Substitutions in a nanobody designed against a peptidoglycan-binding protein

The starting design was a 125-residue nanobody with no well-defined position on its target, a peptidoglycan-binding domain-containing protein from Actinomycetes. All structures and effects described here were computed, and remain plausible but untested predictions.

Target sequence, possibly a single domain of the protein: MAVSVAMLGSGLLGVATATPASAATPTCDWVGSYAGAWVPMHRGTSTVNCNMVQGTNSPAVQKLQYSMNLCYGENLSLDGDFGPATKAALIRTQRKAGTPADGQYGPNTRTAMYHQAINGGCTRVP

Starting nanobody: EVQLQASGGGFVQPGGSLRLSCAASGYTDSLNVMGWFRQAPGKEREFVSAITTRGRVTTYYADSVKGRFTISRDNSKNTVYLQMNSLRAEDTATYYCAPNFLAEGVRREKSYFYWGQGTQVTVSS

Residues are numbered sequentially along each chain, rather than by an antibody convention. Every substitution was made in the binder, and each trial was compared with the baseline, the best design up to that point.

In trial 1, under Y114→R in CDR3, predicted affinity for the target went down. An aromatic ring gave way to a flexible, positively charged side chain. Neither version could be placed reliably on the target, so there were no contacts to explain the decline.

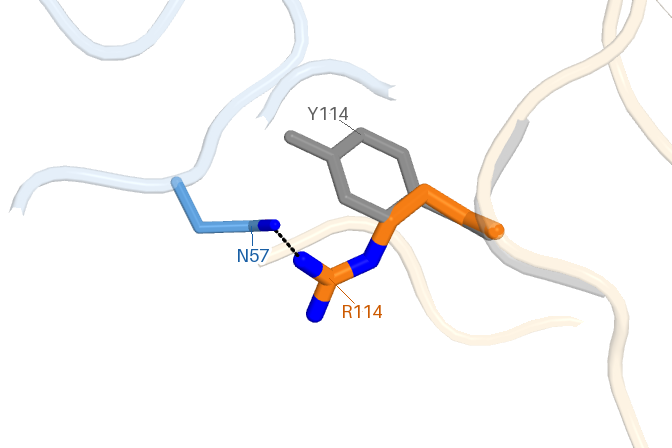
Y114→R near target N57, with the old binder overlaid on the new pose; close-ups show the old side chain in gray, the new in orange and target residues in blue. The close-ups each come from a single predicted structure, whose polar contacts are dashed; the discussion ignores those that don't recur across predictions.

Edited by K110→M in trial 2, the binder was predicted to bind less strongly. Trading this CDR3 charge for a hydrophobic chain left the placement unresolved, and the reason for the loss unclear. The starting design remained the baseline.

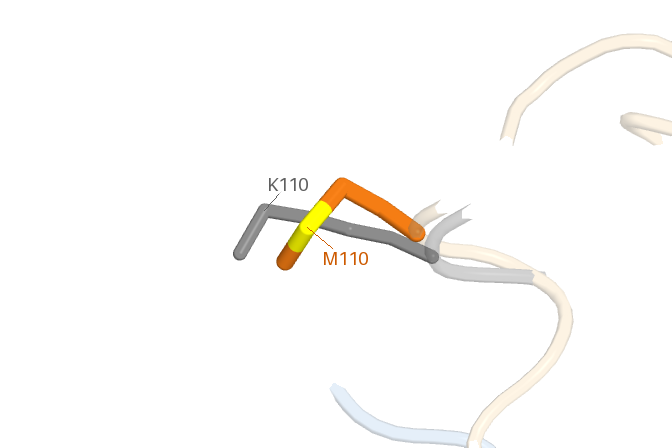
K110→M, with the old binder overlaid on the new pose and no target residue close enough to draw.

For F101→I in trial 3, predicted affinity improved. The nanobody now took up a definite position, with this CDR3 isoleucine against target W30 and V31 on a strand and P59 and K63 on a helix. A smaller, branched hydrophobic group may have fitted between these elements more easily than a rigid ring. The substitution was carried forward.

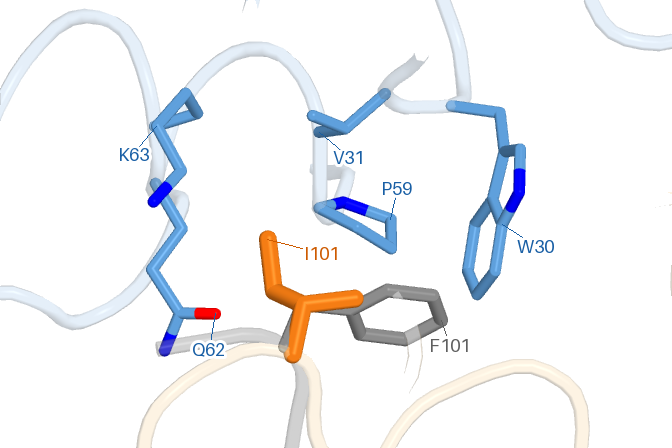
F101→I among target W30, V31, P59, Q62 and K63.

When the binder took on D29→S in trial 4, its predicted engagement was severely impaired. The CDR1 aspartate had only grazed target S33 and W38, yet with serine the placement became uncertain. Such faint contacts did not explain so large a loss.

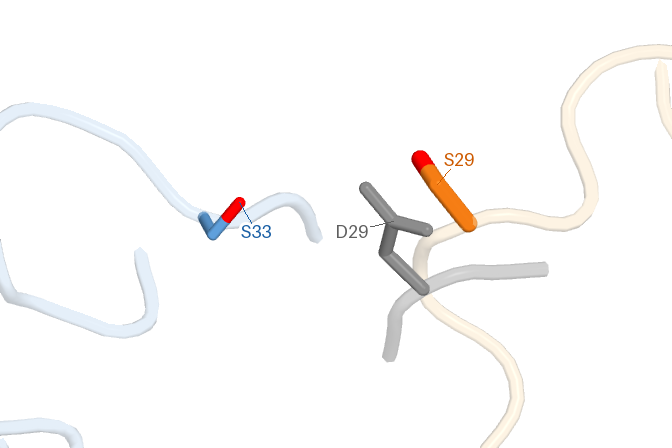
Binder D29→S beside target S33.

Under S30→Y in trial 5, computed affinity fell sharply. This CDR1 serine had hydrogen-bonded to target W30 and the backbone of V31, while resting against V31 and W38. The tyrosine variant had no reliable pose. Tyrosine also carries a hydroxyl, but at the far end of a large ring, which probably could not fit so close to the target strand.

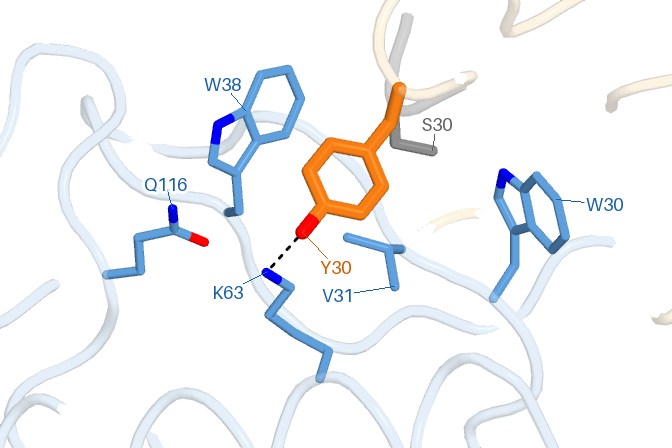
Binder S30→Y with target W30, V31, W38, K63 and Q116.

With L102→Y in trial 6, the binder was expected to bind much less strongly. The CDR3 leucine had nestled against Q62 and Y66 of the target helix and L78 of a target loop, and the variant lost its defined position. The longer, flatter tyrosine may have been a poor match for a space that suited a branched aliphatic group.

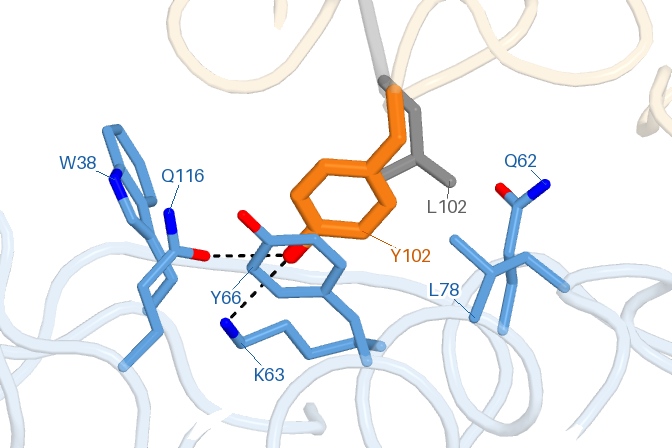
L102→Y with nearby target residues, including Q62, K63, Y66 and L78.

Predicted affinity for L102→T, in trial 7, was compromised, though less severely than with tyrosine. Again no dependable pose emerged. Threonine is shorter and more polar than leucine, and probably could not cover target Y66 and L78 as well. Together, the two substitutions suggested that both size and hydrophobicity mattered here.

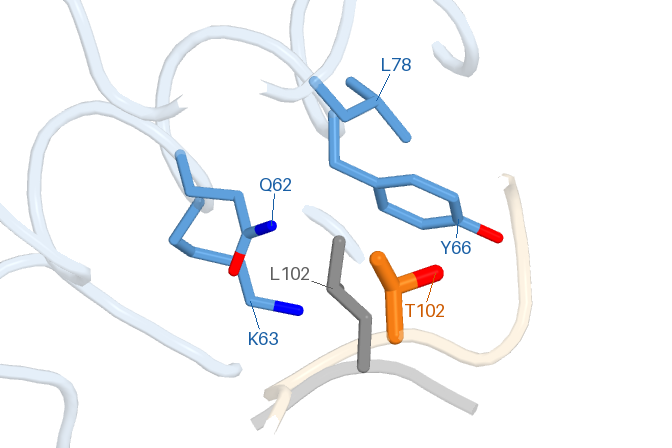
L102→T with target Q62, K63, Y66 and L78.

Once the binder took on F113→Q in trial 8, its modelled engagement was greatly weakened. The CDR3 phenylalanine had lain against target S58 and P59, where a loop meets the helix, whereas the variant could not be placed with confidence. Aromatic rings stack well on proline, and a flexible polar amide was probably a poor replacement.

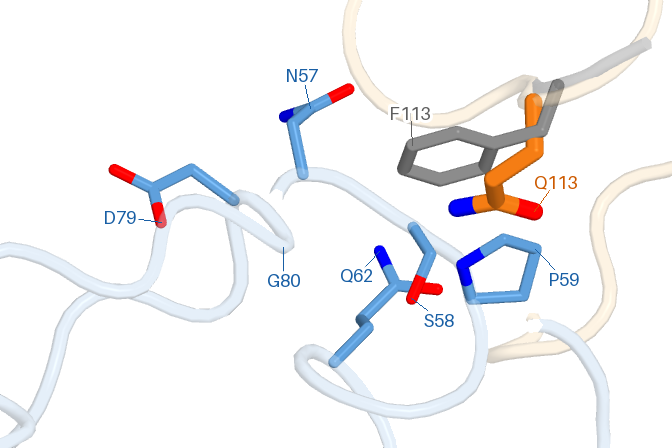
F113→Q overlaid on the earlier pose, with target N57, S58, P59, Q62, D79 and G80.

In trial 9, under P99→S and Y114→F together, predicted affinity dropped steeply. Both CDR3 residues had touched target W30, and the tyrosine had also met target R43 and P59 and hydrogen-bonded to the backbone of target D29. The variant had no settled pose. Losing proline may have loosened the loop, and phenylalanine lacks the hydrogen-bonding hydroxyl, but the two effects could not be separated.

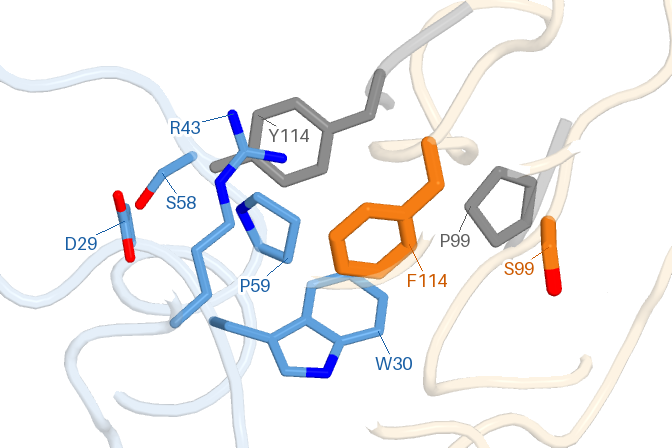
P99→S and Y114→F overlaid on the earlier pose, with target D29, W30, R43, S58 and P59.

Edited by Y114→R in trial 10, now with I101 present, the binder was predicted to bind far less strongly. The defined pose disappeared, along with the tyrosine's hydrogen bond and packing. Arginine probably could not reproduce the ring's fit against target W30 and P59, and it may have been repelled by target R43.

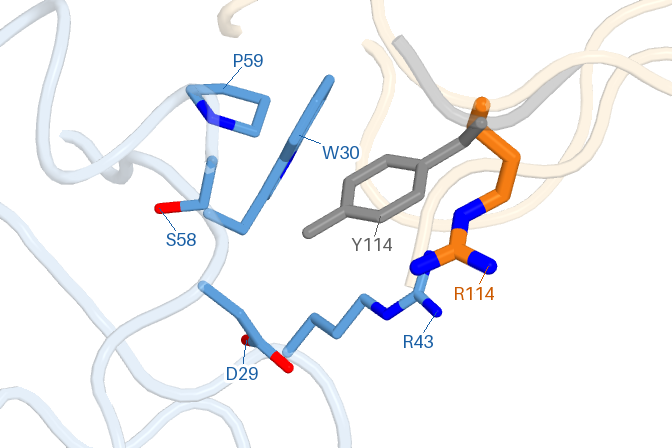
Y114→R overlaid on the earlier pose, with target D29, W30, R43, S58 and P59.

For L31→I in trial 11, predicted affinity improved greatly. The CDR1 leucine had made no consistent contact, whereas isoleucine rested against target W30. The two are isomers, so the gain probably came from shape: branching nearer the backbone may have brought hydrophobic surface up to the tryptophan. This design, carrying I31 and I101, became the baseline.

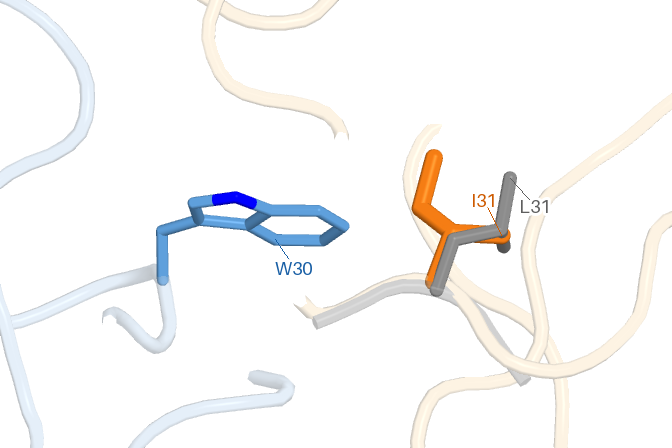
Binder L31→I beside target W30.

When the binder took on V33→A in CDR1 and G105→R in CDR3 in trial 12, its predicted engagement was enhanced. Neither position touched the target consistently before or after, and binder I101 lost its contact with target V31. The contacts therefore did not explain the gain, nor could either substitution be credited alone. Both were carried forward.

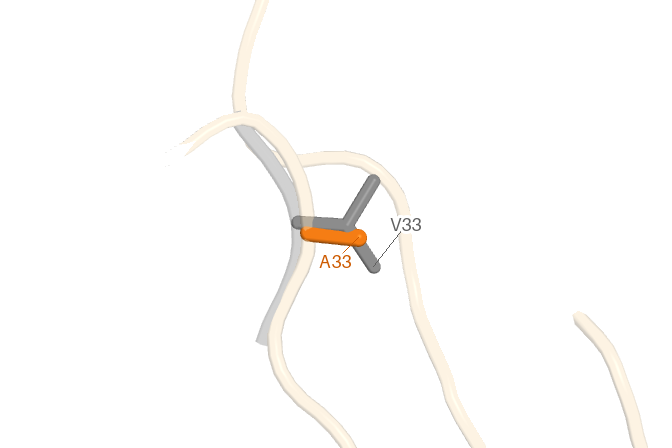
Binder V33→A, with no target residue close enough to draw.

Under D29→S in trial 13, computed affinity held about steady. The binder's aspartate had by now come to rest against target W38, which serine only brushed. The same substitution had been very costly in trial 4, so the intervening changes may have made the interface less dependent on this residue. The baseline kept its aspartate.

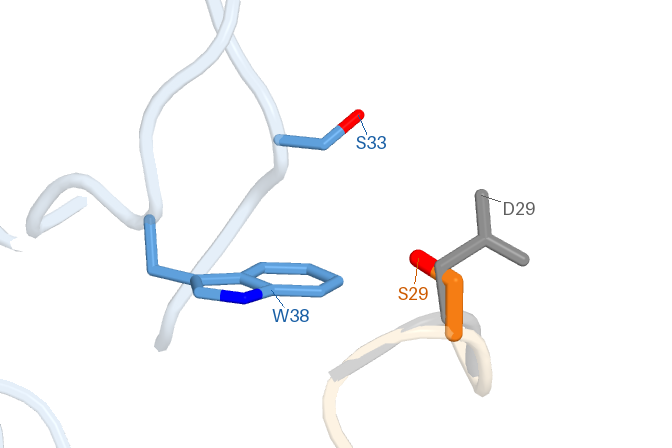
Binder D29→S with target S33 and W38.

With R54→N and I101→K in trial 14, the binder was expected to bind much less strongly. Its R54, in CDR2, had only skimmed target W38, while I101 had sat against target W30, P59, Q62 and K63. The variant could not be positioned reliably. A positive charge in a largely hydrophobic spot beside target K63 was a plausible cause, although neither substitution was tried alone.

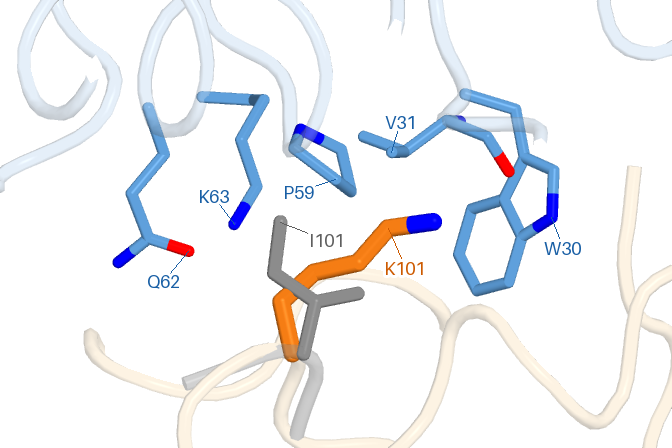
I101→K overlaid on the earlier pose, with target W30, V31, P59, Q62 and K63.

Predicted affinity for S30→F, in trial 15, was badly compromised. Phenylalanine had no hydroxyl to replace the serine's hydrogen bonds to target W30 and the V31 backbone, and no clear pose remained. Large rings with and without a hydroxyl had now fared poorly, suggesting that this position needed to be small.

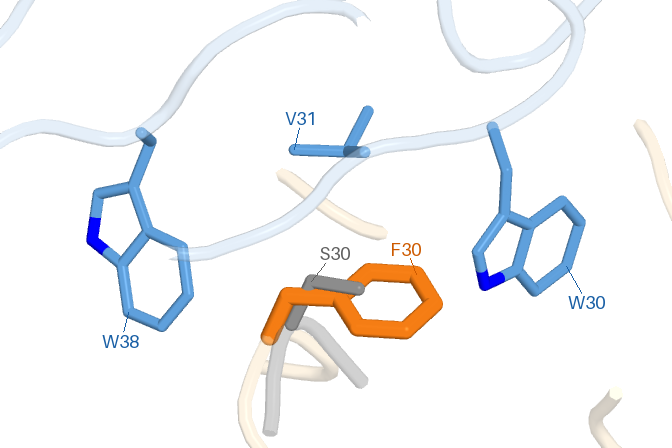
Binder S30→F with target W30, V31 and W38.

When the binder took on Y27→F in trial 16, its modelled engagement was impaired. This CDR1 residue still hydrogen-bonded through its own backbone to target W30 and still touched M41. However, it lost its hydrogen bond to the backbone of target S33, and traded packing against target G32 and S46 for W30 and R43.

Elsewhere, binder I101 regained target V31, binder E104 met target Y66, and binder R105 hydrogen-bonded to the backbone of target S77, while binder D29 and F113 lost their contacts with target W38 and N57, respectively. The hydroxyl may have anchored the ring in a way that the new contacts could not make up for, and the baseline kept its tyrosine.

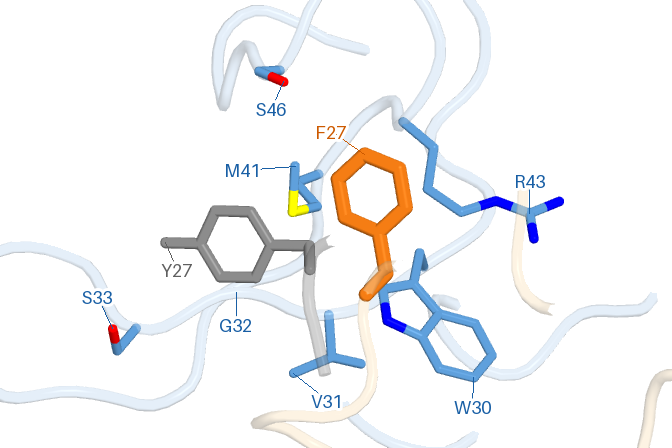
Y27→F with target W30, V31, G32, S33, M41, R43 and S46.

Under A103→T in trial 17, predicted affinity went up. Neither residue at this CDR3 position made a lasting contact, but binder S111 gained a hydrogen bond to target Q62 and binder I101 recovered target V31, while binder F113 lost touch with target G80. Threonine's branched side chain may have acted indirectly, by adjusting the shape of the loop. The substitution joined the baseline.

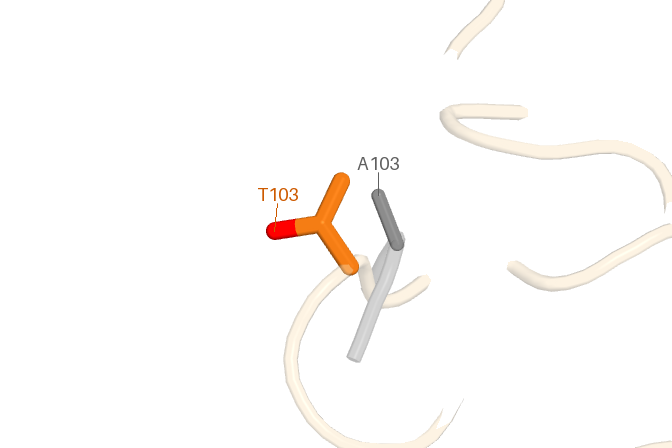
A103→T, with no target residue close enough to draw.

Edited by D29→S and M34→I in trial 18, the binder was predicted to bind about as strongly as before. Serine again reduced the contact with target W38 to a light touch, and binder position 34, also in CDR1, made no regular contact in either form. The pair offered no clear advantage and was not kept.

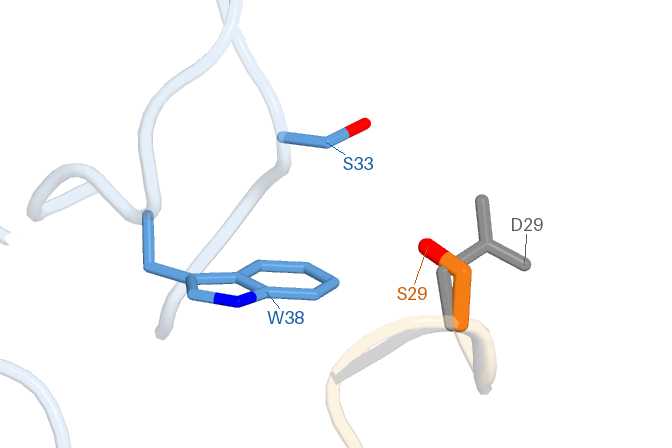
Binder D29→S near target S33 and W38.

The best design overall came from trial 17 and carried L31→I, V33→A, F101→I, A103→T and G105→R. It had a well-defined modelled interface and was predicted to bind far better than the starting nanobody.

Final sequence: EVQLQASGGGFVQPGGSLRLSCAASGYTDSINAMGWFRQAPGKEREFVSAITTRGRVTTYYADSVKGRFTISRDNSKNTVYLQMNSLRAEDTATYYCAPNILTERVRREKSYFYWGQGTQVTVSS

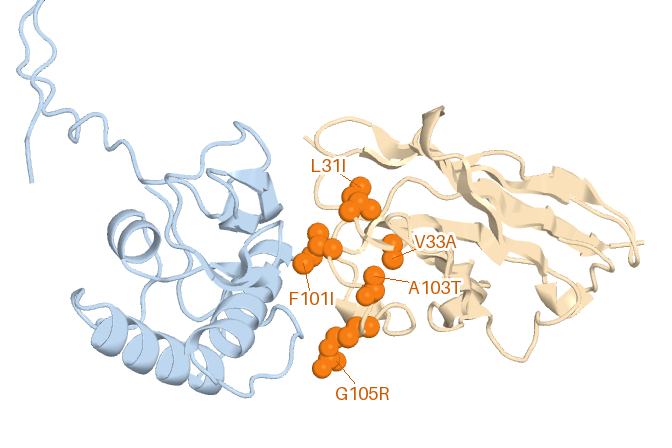
The final complex, with the target in pale blue, the binder in pale orange and side chains that differ from the start as orange spheres.

Taken together, the predictions favored a binder that surrounded target W30 and extended across the neighboring helix. Binder V2, Y27, S30, I31, P99, I101 and Y114 all met that tryptophan. Along the target strand, the preferred side chains combined a close fit with hydrogen bonds to the backbone: a small serine at binder position 30 and tyrosines at 27 and 114, although the value of the tyrosine hydroxyl was isolated only at 27.

For hydrophobic packing, the predictions favored isoleucine at binder positions 31 and 101, leucine at 102 against target Y66 and L78, and phenylalanine at 113 over target P59. Around this core, binder E1 formed a salt bridge with target R43, binder S111 hydrogen-bonded to target Q62, and binder R54 and R105 lay against target W38 and L78, respectively. Threonine was preferred at binder position 103 without a direct contact, and position 29 tolerated serine only in the later baselines.

The changes to avoid in the binder, according to these predictions, were aromatic rings at 30, 101 or 102, polar replacements at 102 or 113, arginine at 114, loss of the hydroxyl at 27 and, less certainly, a positive charge at 101.